The target is a ChrR-like cupin domain-containing protein from Actinomycetes, and the sequence used may be a single domain of it. The binding site combines strand surfaces bearing aliphatic and aromatic side chains with several loops, one of them rich in histidine.

Target sequence: MGPSAISTGRDDLGKVMVRTAADLAVEPWEDLRGIEGATHKVLWQSGATVLGLIRVEAGRSKPAHTHHGAHHHMLITRGSCVMLGQRVDEGSYVYVPPGVEHAVDDVGPDGVEFFYTYRPVEVGPAADDGQVVAHPV

The starting binder, a helical minibinder of 81 residues, is the initial lead: SELERVVEIMLSRLAIAFQQGLSLDSALDTFSRYKGLKEVLKEALDEAEEYLYEEFKEDPEVAEEAVEEVKEAIRERLEEV

This is the structural model for those sequences.
Amino acid sequence: MGPSAISTGRDDLGKVMVRTAADLAVEPWEDLRGIEGATHKVLWQSGATVLGLIRVEAGRSKPAHTHHGAHHHMLITRGSCVMLGQRVDEGSYVYVPPGVEHAVDDVGPDGVEFFYTYRPVEVGPAADDGQVVAHPV
Amino acid sequence: SELERVVEIMLSRLAIAFQQGLSLDSALDTFSRYKGLKEVLKEALDEAEEYLYEEFKEDPEVAEEAVEEVKEAIRERLEEV
């Protein structure tokens, strides 16, 4: 086995993590490339699995897009928007399967923030491709 | 076909990683044990430009950056497999 050509990417698997609301409040929001007015924070990442927060400012939108390689789970934590033709607000849960187009539309006057999960689909018979073991597909 | 599906998944993961400022190599590592990896990489390289211009069509400058970075990452991995 060569020197660790182990991915220089983040791998949070197997590590205990607690980030309080106060901790998160001082972390900067990072821009999403290609989407003005949308920002994110990555909370947890291992392989193709990403859990994080997305925020879209009032008066903005996140254009329609499709995730081909992942299940997209969301929980609205603040504000409101329209997703899939329905207004959703704090406490709302949204699931978008792979291949389904969706957008963040008609963002409310307080913006919208939501927790999201990109839960990857398994690719082929080789199961050890960096997916989290606790997420069977 | 399965090849087409896996290529689409690969390009989608690379586009997401690019958009979020995450490592493209880490995204590619998620395919390291896939049996048809070389064929997938070749096809993904051929399709990347069209895919990424569509994905980032609202911002052509970002699309150009994504094409450059994603194709280079695929090319480098293809030389290793």

All structures and binding outcomes come from computation, and none has been checked by experiment. Each candidate is built on the current lead and compared with it.

Arg13Leu, in the binder's first helix, makes predicted binding much weaker. Arginine lies against target Ala48 and hydrogen-bonds to the backbone of target Val121, whereas the leucine candidate cannot be placed reliably. Leucine has no side-chain donor, which suggests that this polar link matters. Arg13 stays.

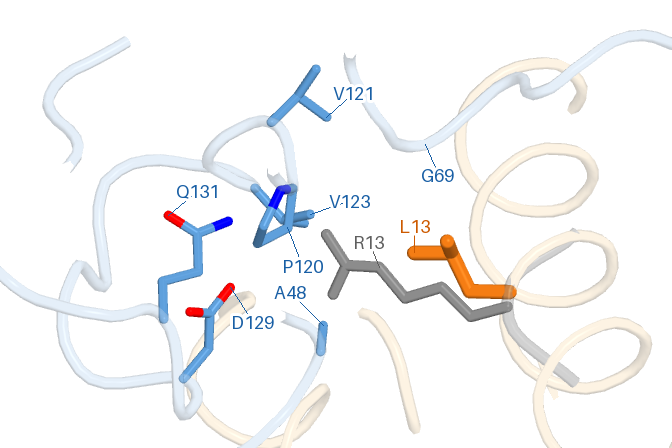
Arg13Leu, laid onto the lead's pose near target Ala48 and Val121, with the old side chain gray, the new one orange and target residues blue. Here and below, any dashes link polar atoms that lie close in one sampled model; the text goes by what most predictions agree on, which may be fewer bonds.

With Asp29Glu/Thr30Val in the second helix, the binder is less likely to bind, by the model. Asp29 has no consistent target contact, while Thr30 rests on target Gly47 and Ala48. Valine keeps threonine's shape without its hydroxyl, but the candidate's pose is too uncertain to implicate either substitution. Neither is kept.

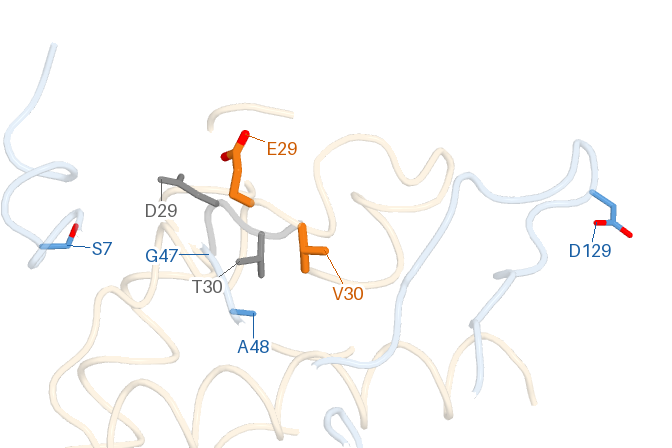
Asp29Glu/Thr30Val near target Ser7, Gly47, Ala48 and Asp129.

Asp29Ser/Phe31Asn, in the same helix, weakens predicted binding. Position 29 still lacks a stable partner, and asparagine gives up the phenylalanine's contact with target Val123. Binder Thr30 also leaves target Gly47 and Ala48. Loss of a large nonpolar side chain is the likelier cause, and the pair is dropped.

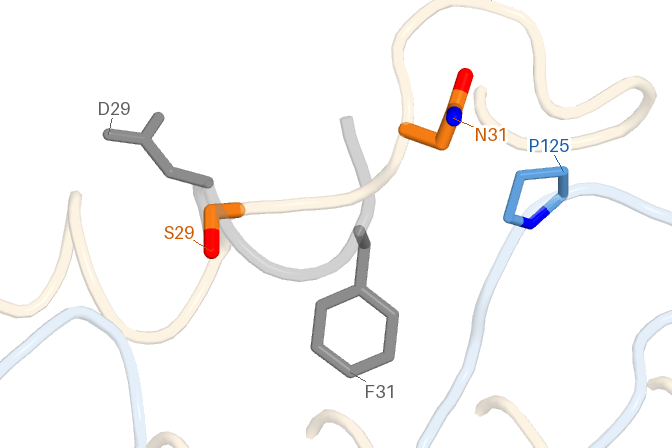
Asp29Ser/Phe31Asn near target Pro125, with the old binder laid onto the new pose.

For Arg13Lys/Tyr34Ile, predicted binding is weaker. Lysine preserves the hydrogen bond to target Val121 but trades target Ala48 for Gly69, Pro120 and Val121 as its packing partners. In the loop after the second helix, isoleucine still meets target Val123 but misses Gly124, which tyrosine reaches. Binder Thr30 and Tyr51 lose contacts too. Either substitution could be responsible, and the lead stands.

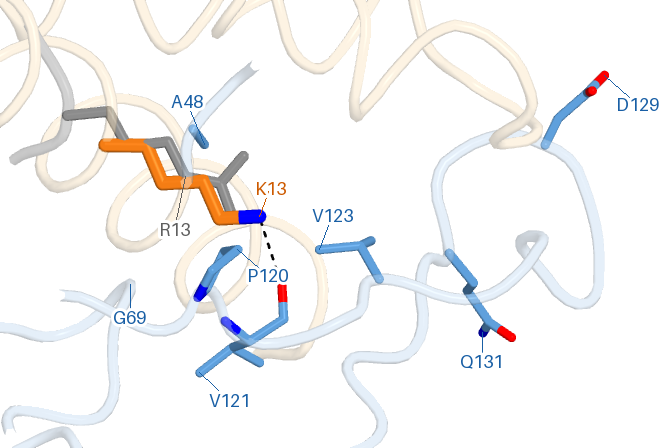
Arg13Lys near target Ala48, Gly69, Pro120 and Val121.

Phe56Tyr/Glu58Ala leaves predicted binding about the same. Phe56, in the third helix, only grazes target Arg33, while tyrosine settles against target Gly34. In the following loop, the short alanine loses the glutamate's contact with target Pro63. These effects may be minor or may cancel, and neither substitution is adopted.

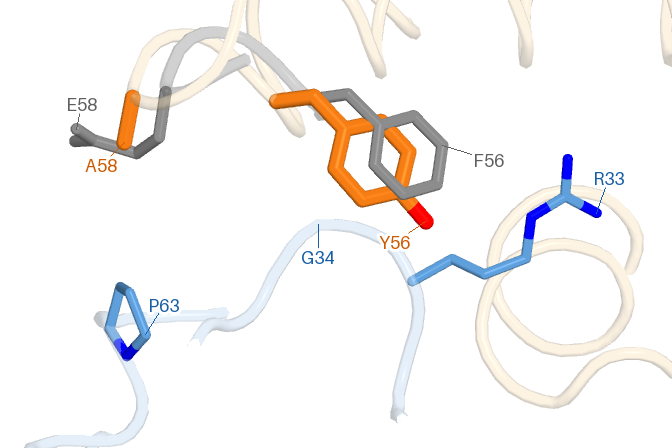
Phe56Tyr/Glu58Ala near target Arg33, Gly34 and Pro63.

Arg13Leu/Gln19Tyr is much less likely to bind, by the model, and is discarded. Gln19, late in the first helix, touches target Leu32 and hydrogen-bonds to the backbone of target Arg33. The candidate has no dependable pose. Since Arg13Leu does similar damage alone, little can be concluded about tyrosine.

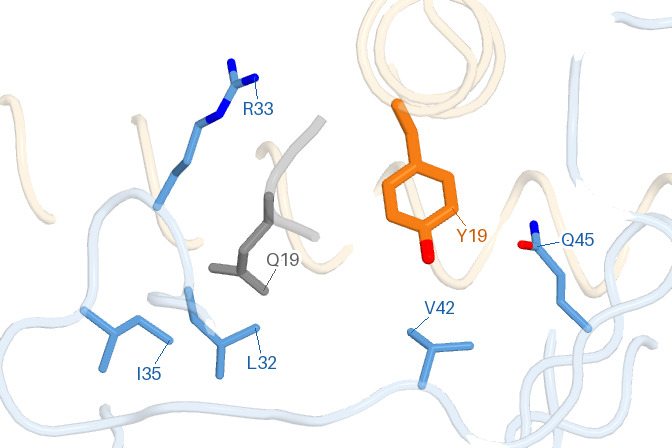
Gln19Tyr near target Leu32, Arg33 and Ile35, laid onto the lead's pose.

Glu55Ala/Val62Tyr gives weaker predicted binding and is set aside. Position 55, in the third helix, skims target His65 with either side chain. Position 62, in the fourth, meets target Arg33 and Gly34 as either valine or the bulkier tyrosine. The contacts do not explain the decline.

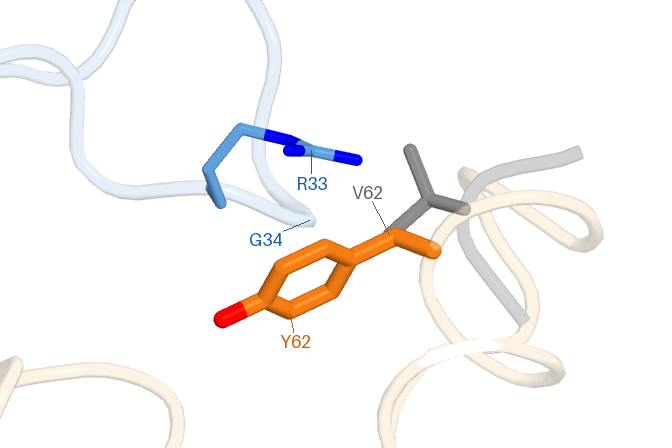
Val62Tyr near target Arg33 and Gly34.

With Gln20Asn/Glu69Tyr, predicted binding is weaker. Gln20, at the end of the first helix, contacts target His40 and hydrogen-bonds to target Tyr116; the shorter asparagine hydrogen-bonds to both. In the fourth helix, tyrosine replaces a glancing contact with target Arg33 by contacts with target Gly2, Pro3 and Ile6. That terminal segment may be too flexible to offer much, and binder Gln19 loses target Leu32. The cause remains unclear, and the lead is unchanged.

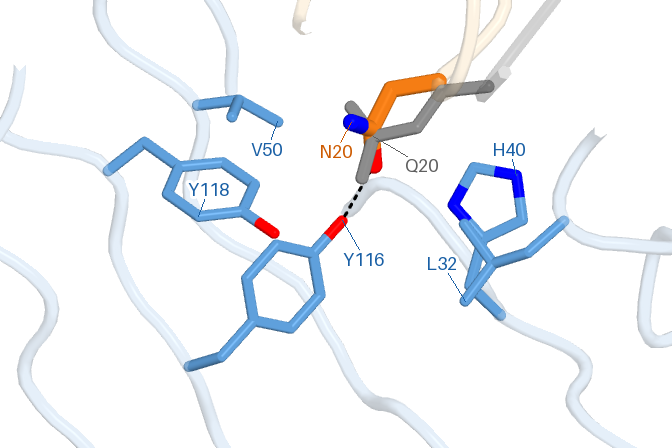
Gln20Asn near target His40, Tyr116 and Tyr118.

Ser12Asp, in the first helix, makes predicted binding stronger. Serine touches target His68 and hydrogen-bonds to its backbone. Aspartate bonds to the target's His67 side chain and to the backbone of both His68 and Gly69. A carboxylate plausibly suits this cluster of hydrogen-bond donors, and the candidate becomes the current lead.

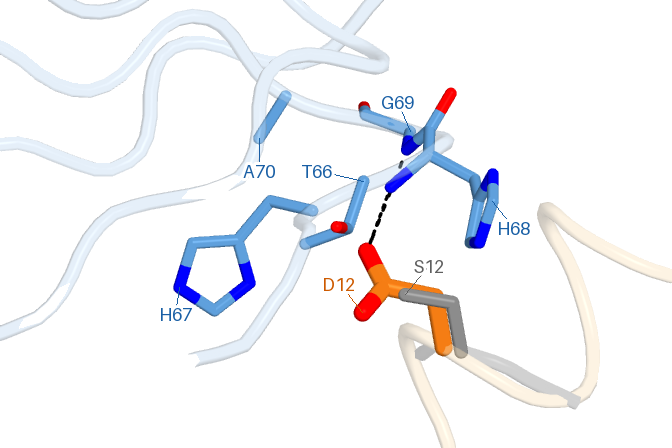
Ser12Asp near target His67, His68 and Gly69.

Predicted binding is essentially unchanged by Gln19Arg/Asp59His. Arginine retains the glutamine's hydrogen bonds to the target Arg33 backbone and extends its contacts from target Leu32 to Arg33 and Ile35. Histidine, in the loop before the fourth helix, lies against target Gly34 and Glu36, where aspartate only brushes Gly34. The added surface brings no evident benefit, and the pair is not retained.

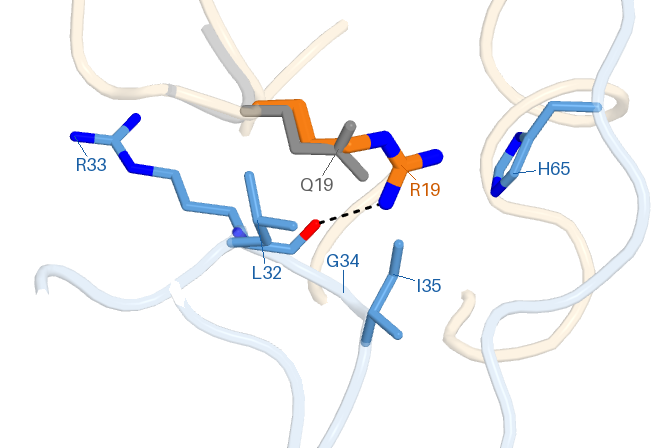
Gln19Arg near target Leu32, Arg33, Gly34 and Ile35.

Ile9Leu/Gln19Met is less likely to bind, by the model. In the first helix, leucine keeps the isoleucine's contacts with target Gly69 and Val123 and adds Val121. Methionine reaches target Ile35 and preserves the main-chain link to target Arg33, but lacks the side-chain hydrogen bond that glutamine and arginine supply. That loss may contribute, although it is not tested alone. Both substitutions are dropped.

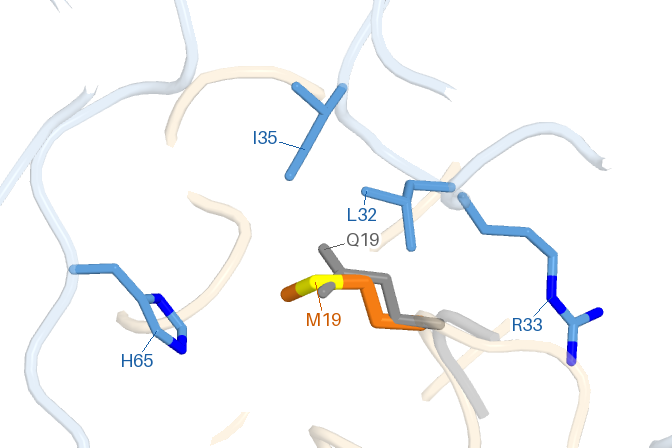
Gln19Met near target Leu32, Arg33 and Ile35.

Glu8Lys/Asp12Ser holds predicted binding roughly level. Position 8, in the first helix, touches target His68 with either charge. Serine keeps the backbone hydrogen bond to target His68 but loses those to His67 and Gly69. The loss is tolerated in this pairing, though without gain, so the lead keeps Glu8 and Asp12.

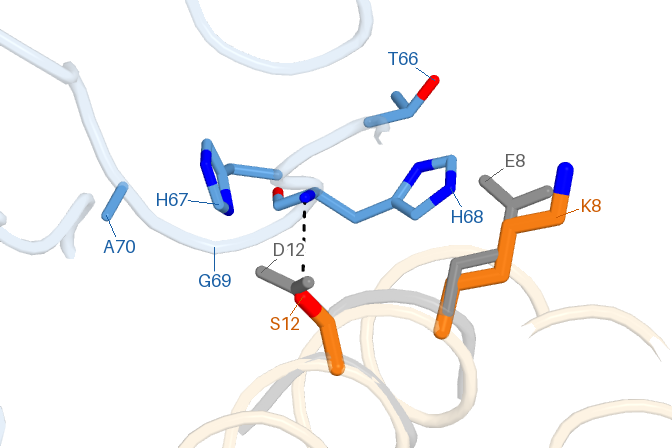
Glu8Lys/Asp12Ser near target His67, His68 and Gly69.

With Arg13Gln/Gln20His, predicted binding is stronger. Gln13 keeps the arginine's links to target Ala48 and Val121, adds contact with target Pro120, and hydrogen-bonds to the target Gly69 backbone. Its amide can both donate and accept, which may suit these loops. His20 maintains the hydrogen bond to target Tyr116 and the contact with His40, while its ring also meets target Leu32, Tyr116 and Tyr118. The credit cannot be divided, and both substitutions enter the current lead.

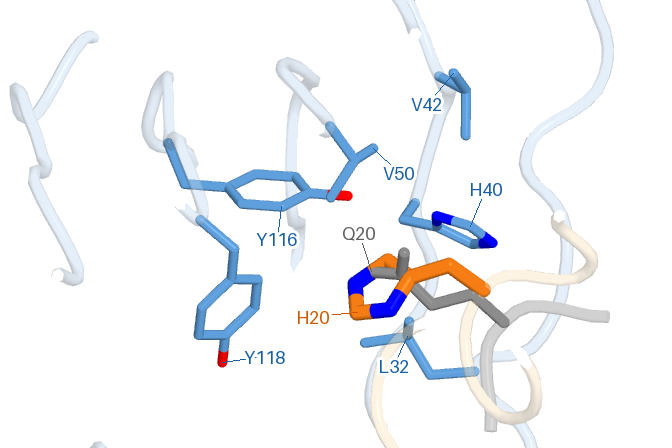
Gln20His near target Leu32, His40, Tyr116 and Tyr118.

Gln13Arg/Leu22Asn makes predicted binding much weaker. Arginine forfeits the glutamine's contacts with target Gly69 and Pro120. Leu22, in the loop after the first helix, rests against target Gln45 and Val50, whereas asparagine only hydrogen-bonds to Gln45. Binder Asp12 and Gln19 also lose hydrogen bonds. Stripping nonpolar cover from target Val50 probably compounds the reversion at position 13, and the candidate is discarded.

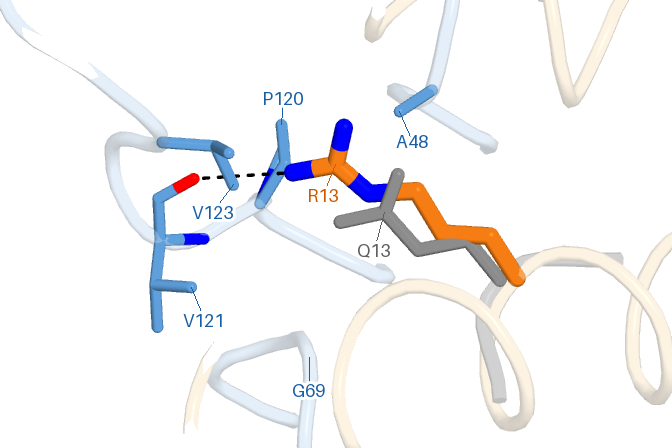
Gln13Arg near target Ala48, Gly69, Pro120 and Val121.

Ile16Met, in the first helix, leaves the binder less likely to bind, by the model. Both side chains contact target His67 and Tyr118. With methionine, however, binder Asp12 switches its hydrogen bonding from target His67 to Tyr118, and binder His20 loses contact with that tyrosine. The more rigid, branched isoleucine may organize its neighbours better, and it stays.

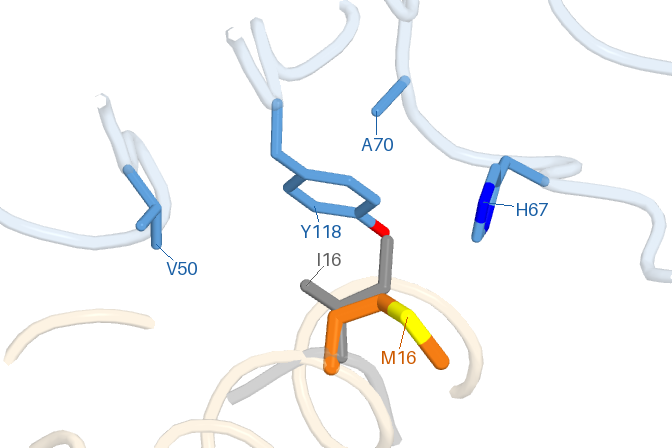
Ile16Met near target Val50, His67, Ala70 and Tyr118.

Ser23Thr has no appreciable effect on predicted binding. This loop position sits at the rim, just within reach of target Thr8 and Gly9, and threonine adds only a faint contact with target Arg10. The extra methyl group appears to bury little, so serine is kept.

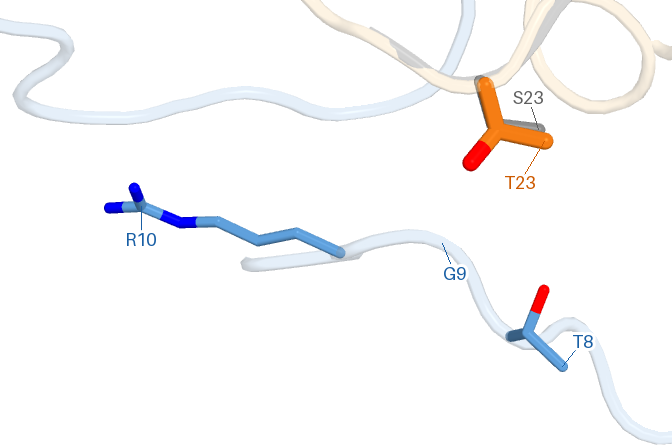
Ser23Thr near target Thr8, Gly9 and Arg10.

For Asp12Ser alone, predicted binding is about the same. Serine loses target His67 but here hydrogen-bonds to the backbone of both target His68 and Gly69. Aspartate's earlier advantage thus seems to depend on context, perhaps on the residues now at binder positions 13 and 20. Asp12 remains.

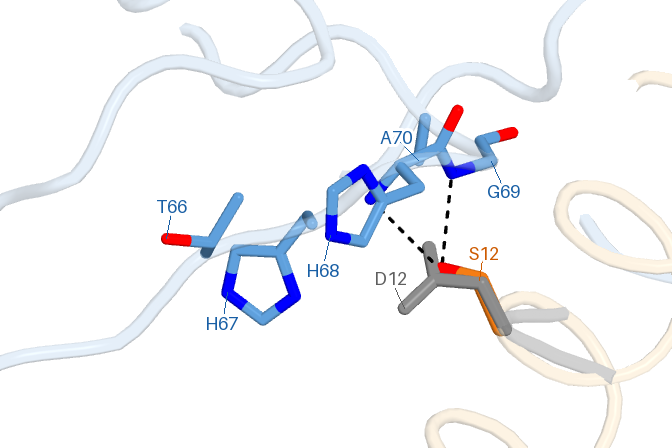
Asp12Ser near target His67, His68 and Gly69.

Leu22Val/Lys35Pro is more likely to bind, by the model. Valine retains the leucine's contacts with target Gln45 and Val50 and adds target Val42, suggesting that a compact nonpolar group fits this strand surface. Loop position 35 has no lasting target contact as lysine or proline, though proline could stiffen the binder. Their contributions are not separated, and both are carried forward.

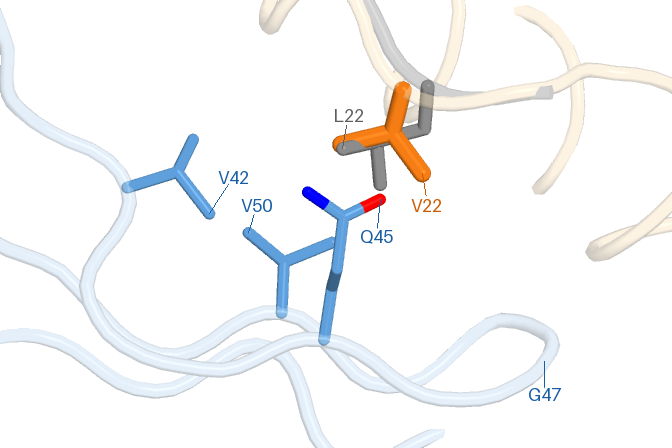
Leu22Val near target Val42, Gln45 and Val50.

This candidate is the best overall. It carries Ser12Asp/Arg13Gln/Gln20His/Leu22Val/Lys35Pro, its interface is modelled with confidence, and its predicted binding is much stronger than that of the starting binder.

Final sequence: SELERVVEIMLDQLAIAFQHGVSLDSALDTFSRYPGLKEVLKEALDEAEEYLYEEFKEDPEVAEEAVEEVKEAIRERLEEV

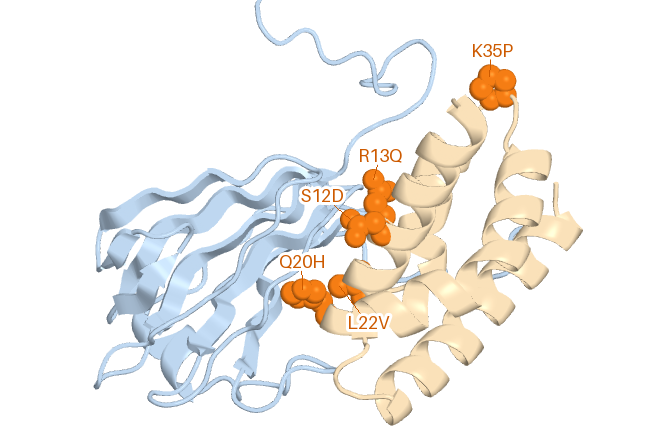
The final complex, with the target pale blue, the binder pale orange and side chains that differ from the start shown as orange spheres.

The predictions favor an interface carried by the binder's first helix and the loop after it, with polar side chains facing exposed target backbone. They favor aspartate at position 12 against target residues 67 to 69, although serine is comparable in later leads. Position 13 is best served by a hydrogen-bonding side chain, glutamine in the best design, directed at target Gly69 and Val121. At position 19, glutamine or arginine can bond to the target Arg33 backbone.

Against the strands, the predictions favor isoleucine at 16 beside target Tyr118, histidine at 20 among the target's aromatic residues, and a compact aliphatic residue at 22 over target Val42 and Val50. Binder Thr30 on target Gly47 and Ala48, and binder Phe31 and Tyr34 on target Val123, appear worth preserving. The clearest substitutions to avoid are leucine at 13 and methionine at 16. Asparagine at 22 or 31 and methionine at 19 are also suspect, though each is seen only in combination. Extra contacts at the rim bring no predicted gain in these candidates.